# Shaping a Minibinder for a Peptidase C39-like Domain

A tryptophan set in a loop is the most distinctive residue of this site on the Peptidase C39-like domain-containing protein from an unclassified Okeania. The binder is a minibinder of 80 residues. All structures and binding effects described here are computed by a model, not measured in a laboratory.

Target sequence: MPTSTADNVKKNIPMPYLSQVDNKYEPYAACNITCAAMCLMNFGIKGDGSERQLEDQLFTRALAKGWNRFSPQGIKHLIESYGVSDRLNVNASLDHIYQSLDADRPVIIHGFFTSPGHIIVIKGYTEKGHFLVNDPYGELIANGWYYEVNNYDEPNRGENLIYSKWLIGAACGSWSAGEAKVFYSSINNSELTAINSLWIHSVGK

Starting binder: MTDEEYREKLKELLEEIVKLLEEIRRRGKLDIKLALKGRKIYHELRKAYWFPDELDDETVEKLIEEGEEFIEELEEVLER

Predicted structure:
């Protein structure tokens, strides 16, 4: 007889899902602008018609303004250029993420989900504290640390995923994807609560 | 040093430290104490590299020295 305690969603900030792999510009390196676009759309920002998609408009704006989309400051400038607040914290703990979500501020987080690094949106959490995310690249399979990438037939693999707090701590508190994989397999509660090196954007009004 | 010279040095330290930590891990010599120290040093150097305007020169120079000392420590682990 199977017995389990369900882990219900406690917080969920609604927003559209956007896949980076269908972006006009650099679809395999566009997680930064795609995450920014999802957060901006949550706050009612729409494209001005200069591009087919908001994230394509963000790409061209960042380029035109000289904002480095690979840097947290460039992401912050881009978001704030639309009148939405980006509270950047590069010394964050998991508690800072929960506090942001409780204030209806989605979180953009940097981590070694991939070898060069990757950026996702955290939009909520479960009663046990696991994170509800939109991952613009697809789904990270933590067993083996590889991606099931969005594709033509399954364009929304990364929508409304649950990434455990252990996965987030390991990916975002590590120095590489290889270390993230190892850390994920061994991380305990003491190590998780001691993390204070997360790079997060708390996005809102 | 100039800001560009600091940035280049920090990049070199980050790359070398990650390289050494990955080799130590591959050889099965990465214990939890060294891993905790590695995560701490990596974070500090990464922050200095990406946020150069938030630290004065003395702080950056101290971090560079700490990174260089850590590289020596990692090299000793590989030699054991």
């Amino acid at each position: 007889m199977p017995t389990s305690t369900a882990d219900n969603v406690k917080k969920n900030i609604p927003m559209p899902y956007l896949s980076q792999v269908d972006n006009k510009y650099e679809p395999y390196a566009a997680c930064n602008i795609t995450c920014a676009a999802m957060c901006l759309m949550n706050f009612g920002i729409k494209g001005d018609g200069s591009e087919r998609q908001l994230e394509d408009q963000l790409f061209t704006r960042a380029l035109a303004k000289g904002w480095n989309r690979f840097s947290p400051q460039g992401i912050k400038h881009l978001i704030e250029s639309y009148g939405v607040s980006d509270r950047l914290n590069v010394n964050a703990s998991l508690d800072h993420i929960y506090q942001s979500l409780d204030a209806d501020r989605p979180v953009i987080i940097h981590g070694f989900f991939t070898s060069p690094g990757h950026i996702i949106v955290i939009k909520g959490y479960t009663e046990k504290g696991h994170f509800l995310v939109n991952d613009p690249y697809g789904e990270l399979i933590a067993n083996g640390w590889y991606y099931e990438v969005n594709n033509y037939d399954e364009p929304n693999r990364g929508e409304n995923l649950i990434y455990s707090k252990w996965l987030i701590g390991a990916a975002c508190g590590s120095w590489s994807a290889g270390e993230a994989k190892v850390f994920y397999s061994s991380i305990n509660n003491s190590e998780l609560t001691a993390i204070n090196s997360l790079w997060i954007h708390s996005v809102g009004k | 040093m100039t800001d560009e010279e600091y940035r280049e040095k920090l990049k070199e330290l980050l790359e070398e430290i990650v390289k050494l930590l990955e080799e130590i891990r591959r050889r099965g010599k990465l214990d939890i104490k060294l891993a905790l120290k590695g995560r701490k040093i990596y974070h500090e150097l990464r922050k200095a590299y990406w946020f150069p305007d938030e630290l004065d020169d003395e702080t950056v120079e101290k971090l560079i020295e700490e990174g260089e000392e850590f590289i020596e420590e990692l090299e000793e682990v590989l030699e054991r």

That tryptophan is the target's Trp175, and the binder's first two helices gather around it. The second helix and the loop after it also reach the target's Val90, Asn91, Ser197 and Trp199. Each variant is compared with the reference, the best design so far.

## 1. Lys47Thr

What happens when Lys47, on the binder's second helix, becomes threonine?

Prediction: The modelled interface improves, and Lys47Thr enters the reference. Lysine lies against the target's Val90 and hydrogen-bonds to Asn91, whereas threonine only grazes Val90 and Trp199. The lost contacts do not explain the gain, though a short side chain may fit more easily here.

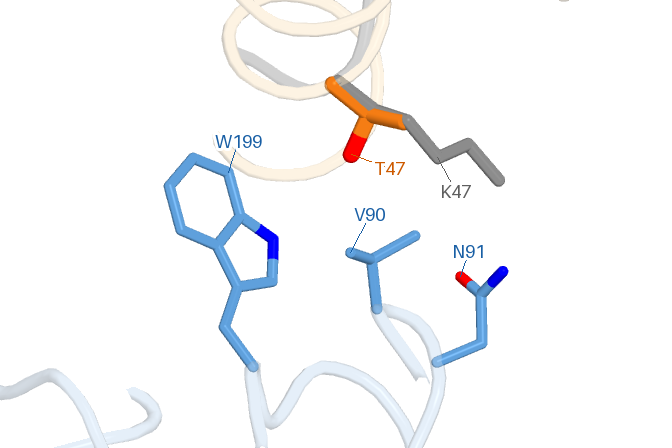
Lys47Thr, with the old side chain gray, the new one orange, and the target's Val90, Asn91 and Trp199 blue. Here and below, any dashes link polar atoms that lie close in one sampled model; the description keeps to bonds found in a majority of the models.

## 2. Glu22Ala

How does alanine fare in place of Glu22 on the binder's first helix?

Prediction: This variant is predicted to bind worse. Alanine cannot make glutamate's hydrogen bonds to the target's Trp175 and Ser176. A new salt bridge from the binder's Arg25 to the target's Glu179 apparently fails to compensate.

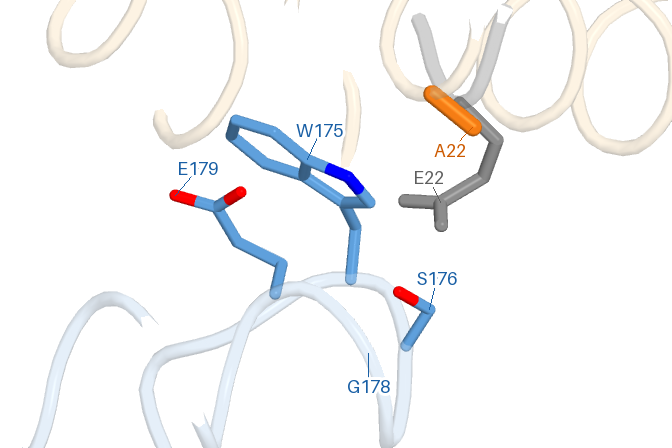
Glu22Ala beside the target's Trp175, Ser176 and Glu179.

## 3. Arg46Ser

What if serine replaces Arg46 on the binder's second helix?

Prediction: The modelled interaction gets weaker. Serine still touches the target's Trp199 but loses arginine's hydrogen bond to the Ser197 backbone. Nearby, the binder's His43 and Thr47 gain hydrogen bonds, while its Trp50 trades one to the target's Gln73 for contact with Phe70. Arginine's reach probably matters, though these shifts blur the cause.

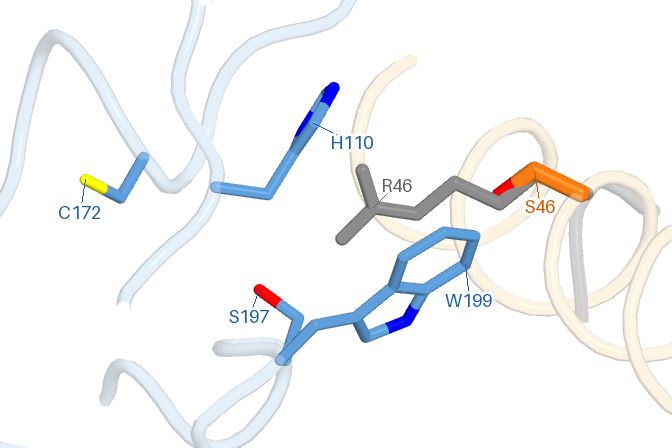
Arg46Ser near the target's Ser197 and Trp199.

## 4. Glu22Ser

Back at binder position 22, what does serine do?

Prediction: By the model, binding is less likely. As with alanine, the hydrogen bonds to the target's Trp175 and Ser176 vanish and the binder's Arg25 pairs with Glu179. Serine has a hydroxyl, so polarity alone seems insufficient without more length or a negative charge.

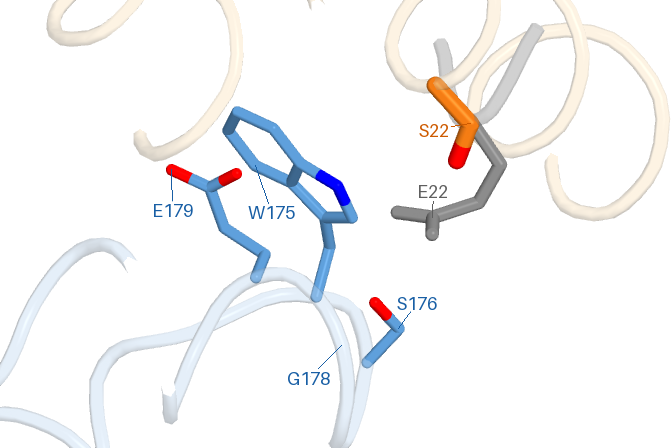
Glu22Ser with the target's Trp175, Ser176 and Glu179.

## 5. Thr47Met

How does the design respond when the binder's Thr47 becomes methionine?

Prediction: The modelled interface deteriorates sharply, so threonine stays. Methionine presses against the target's Val90 and Trp199, which threonine merely brushes. Both lysine and methionine make more contact yet fare worse, suggesting that long side chains crowd this spot.

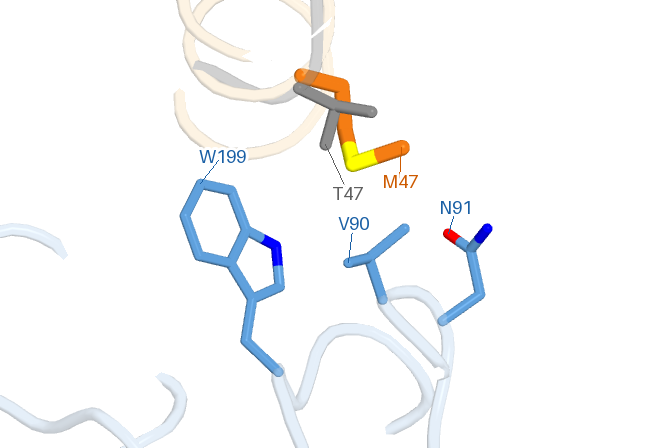
Thr47Met beside the target's Val90, Asn91 and Trp199.

## 6. Leu30Pro

What comes of placing proline at Leu30, in the loop after the binder's first helix?

Prediction: Modelled binding is about the same, and the reference keeps leucine. Leucine rests on the target's Trp175, while proline makes no lasting contact, so this particular touch appears dispensable.

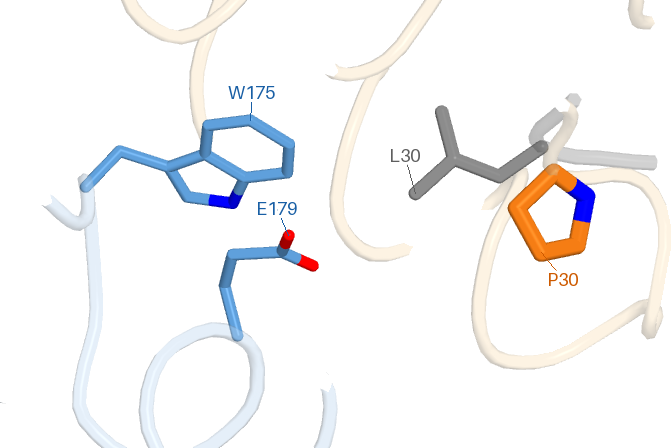
Leu30Pro near the target's Trp175 and Glu179.

## 7. Arg25Leu

Suppose Arg25, on the binder's first helix, becomes leucine: which way does the model go?

Prediction: The variant is predicted to bind better and becomes the reference. Arginine lies against the target's Gly178 and Val182, and leucine against Glu179 and Val182. A branched hydrocarbon plausibly suits the valine and the nonpolar stem of the glutamate on this target helix.

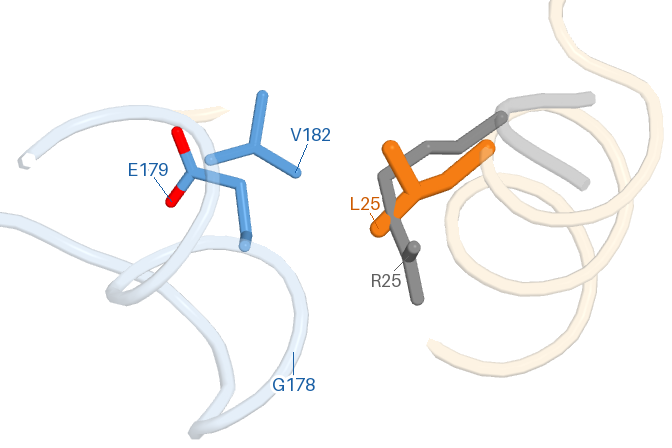
Arg25Leu with the target's Gly178, Glu179 and Val182.

## 8. Gly38Asn

What is the effect of asparagine at Gly38, on the binder's second helix?

Prediction: Binding is far less likely, by the model. Glycine just brushes the target's Trp175. With asparagine the model cannot place the binder reliably, leaving no new contacts to interpret. There may simply be no room for this side chain next to the ring.

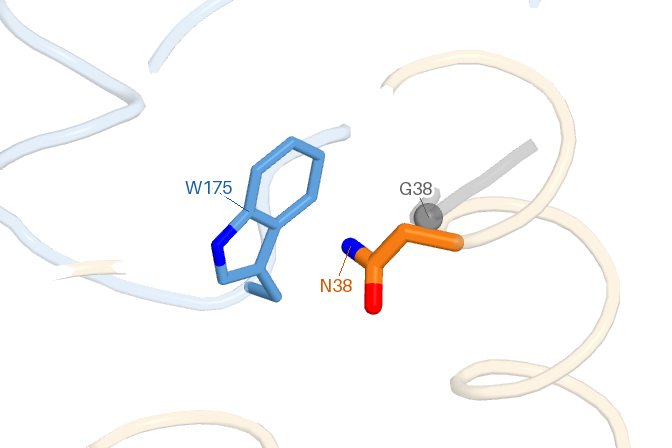
Gly38Asn and the target's Trp175.

## 9. Arg39Leu

How does an arginine-to-leucine change play out at the binder's neighbouring Arg39?

Prediction: The modelled interaction gets much weaker. Arginine lies along the target's Trp175, Glu179 and Phe183 and forms a salt bridge with Glu179. Leucine keeps Trp175 and touches Gly173 and Ser174, but loses the rest. This position seems to need both a long stem and a positive tip.

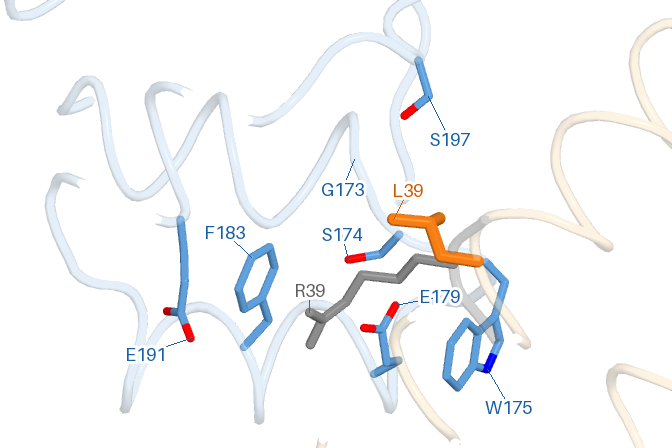
Arg39Leu among the target's Gly173, Ser174, Trp175, Glu179 and Phe183.

## 10. Tyr42Met

What follows when methionine takes the place of Tyr42 on the binder's second helix?

Prediction: The design is predicted to bind far worse. Tyrosine touches the target's Phe112 and Trp175, and methionine only Trp175. Elsewhere, the binder's Glu22 and Arg46 lose hydrogen bonds to Trp175 and Ser197 respectively, and its Leu25 leaves Glu179. The broad aromatic ring may help seat both helices.

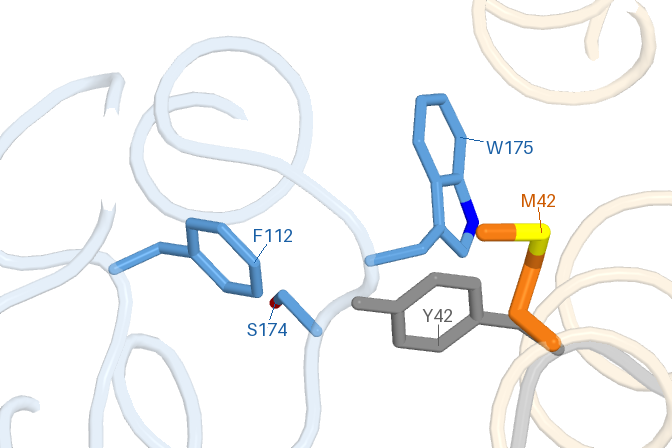
Tyr42Met beside the target's Phe112 and Trp175.

## 11. His43Leu

And if the binder's next residue, His43, becomes leucine?

Prediction: There is a large deterioration in the modelled interface. Histidine hydrogen-bonds to the target's Asn91 and the backbone of Val90. Leucine retains contact with Ser197, but its side chain cannot form those bonds, which probably leaves polar target groups without partners.

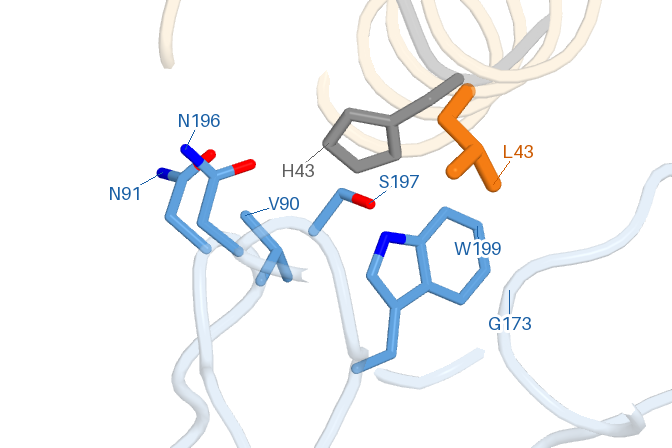
His43Leu near the target's Val90, Asn91 and Ser197.

## 12. Glu22Asp

How does aspartate compare with glutamate at binder position 22?

Prediction: The modelled interaction gets stronger, and Glu22Asp is carried forward. Aspartate keeps the hydrogen bonds to the target's Trp175 and Ser176 that alanine and serine lose. Unchanged contacts cannot explain the gain, but a shorter chain may give up less freedom in holding its carboxylate in place.

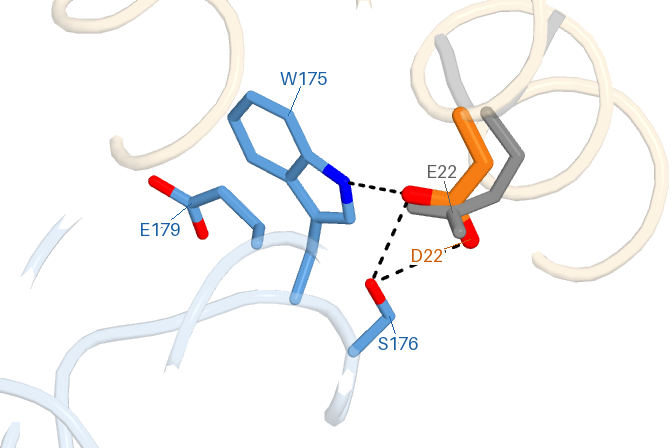
Glu22Asp with the target's Trp175 and Ser176.

## 13. Val18Glu

What does glutamate do in place of Val18 on the binder's first helix?

Prediction: The model makes this variant less likely to bind. Valine sits against the target's Trp175, whereas glutamate touches Ser176 instead. The likely cost is lost nonpolar cover for the ring.

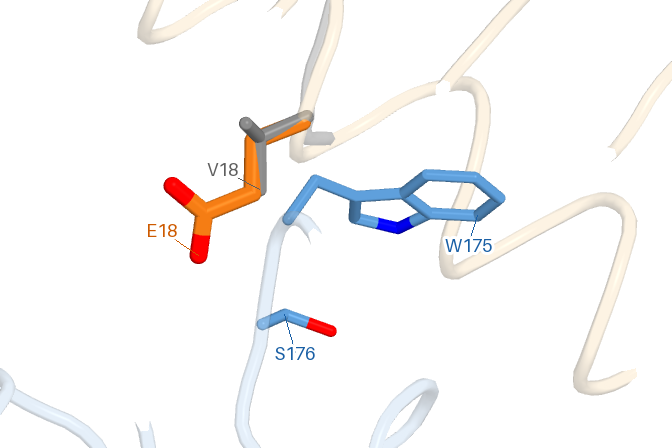
Val18Glu beside the target's Trp175 and Ser176.

## 14. Glu54Thr

What happens with threonine at Glu54, in the loop after the binder's second helix?

Prediction: The modelled interface is essentially unchanged, and the reference stands. Neither residue holds a contact with the target, which probably accounts for the indifference.

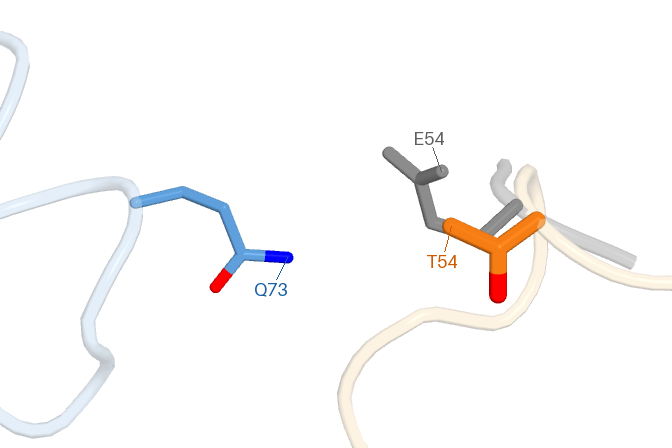
Glu54Thr and the target's Gln73.

## 15. Leu25Ala

How does the binder fare when its Leu25 becomes alanine?

Prediction: It is predicted to bind worse, so leucine remains. Alanine loses leucine's contacts with the target's Glu179 and Val182. A nonpolar side chain apparently helps here only if it reaches the target helix.

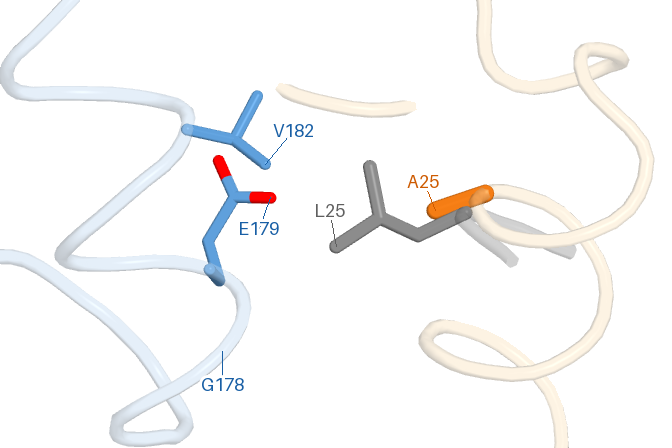
Leu25Ala near the target's Glu179 and Val182.

## What this target wants

The best design carries Glu22Asp, Arg25Leu and Lys47Thr. It is predicted to bind far better than the start, and its interface is modelled with confidence.

Final binder: MTDEEYREKLKELLEEIVKLLDEILRRGKLDIKLALKGRKIYHELRTAYWFPDELDDETVEKLIEEGEEFIEELEEVLER

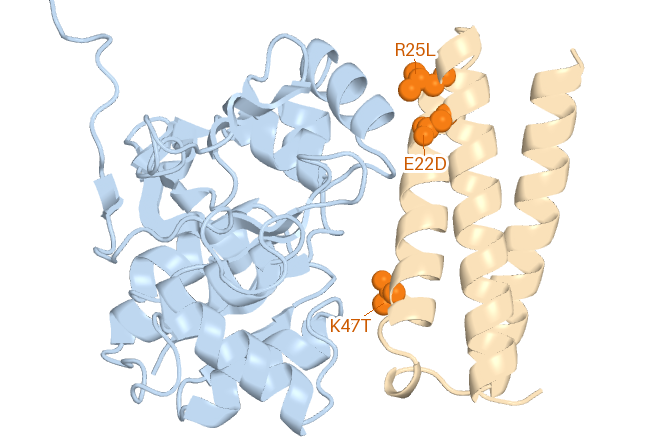
The final complex, with the target pale blue, the binder pale orange and the changed side chains as orange spheres.

The predictions favor enclosing the target's Trp175. On the binder, that means nonpolar Val18, aromatic Tyr42, tiny Gly38, and Arg39 extending to the target's Glu179. They also favor a carboxylate at binder position 22, preferably aspartate, and leucine at 25 against the target's Val182.

Toward the target's Val90, Asn91, Ser197 and Trp199, the model prefers the binder's hydrogen-bonding His43 and Arg46, with compact Thr47 alongside. The binder's Leu21, Trp50 and Phe51 also sit in the interface, but no variant tests them.

The predictions argue against adding bulk at binder positions 38 and 47, putting leucine at 39 or 43, removing the ring at 42, placing an acid at 18, or trimming 22, 25 or 46 to a very small side chain.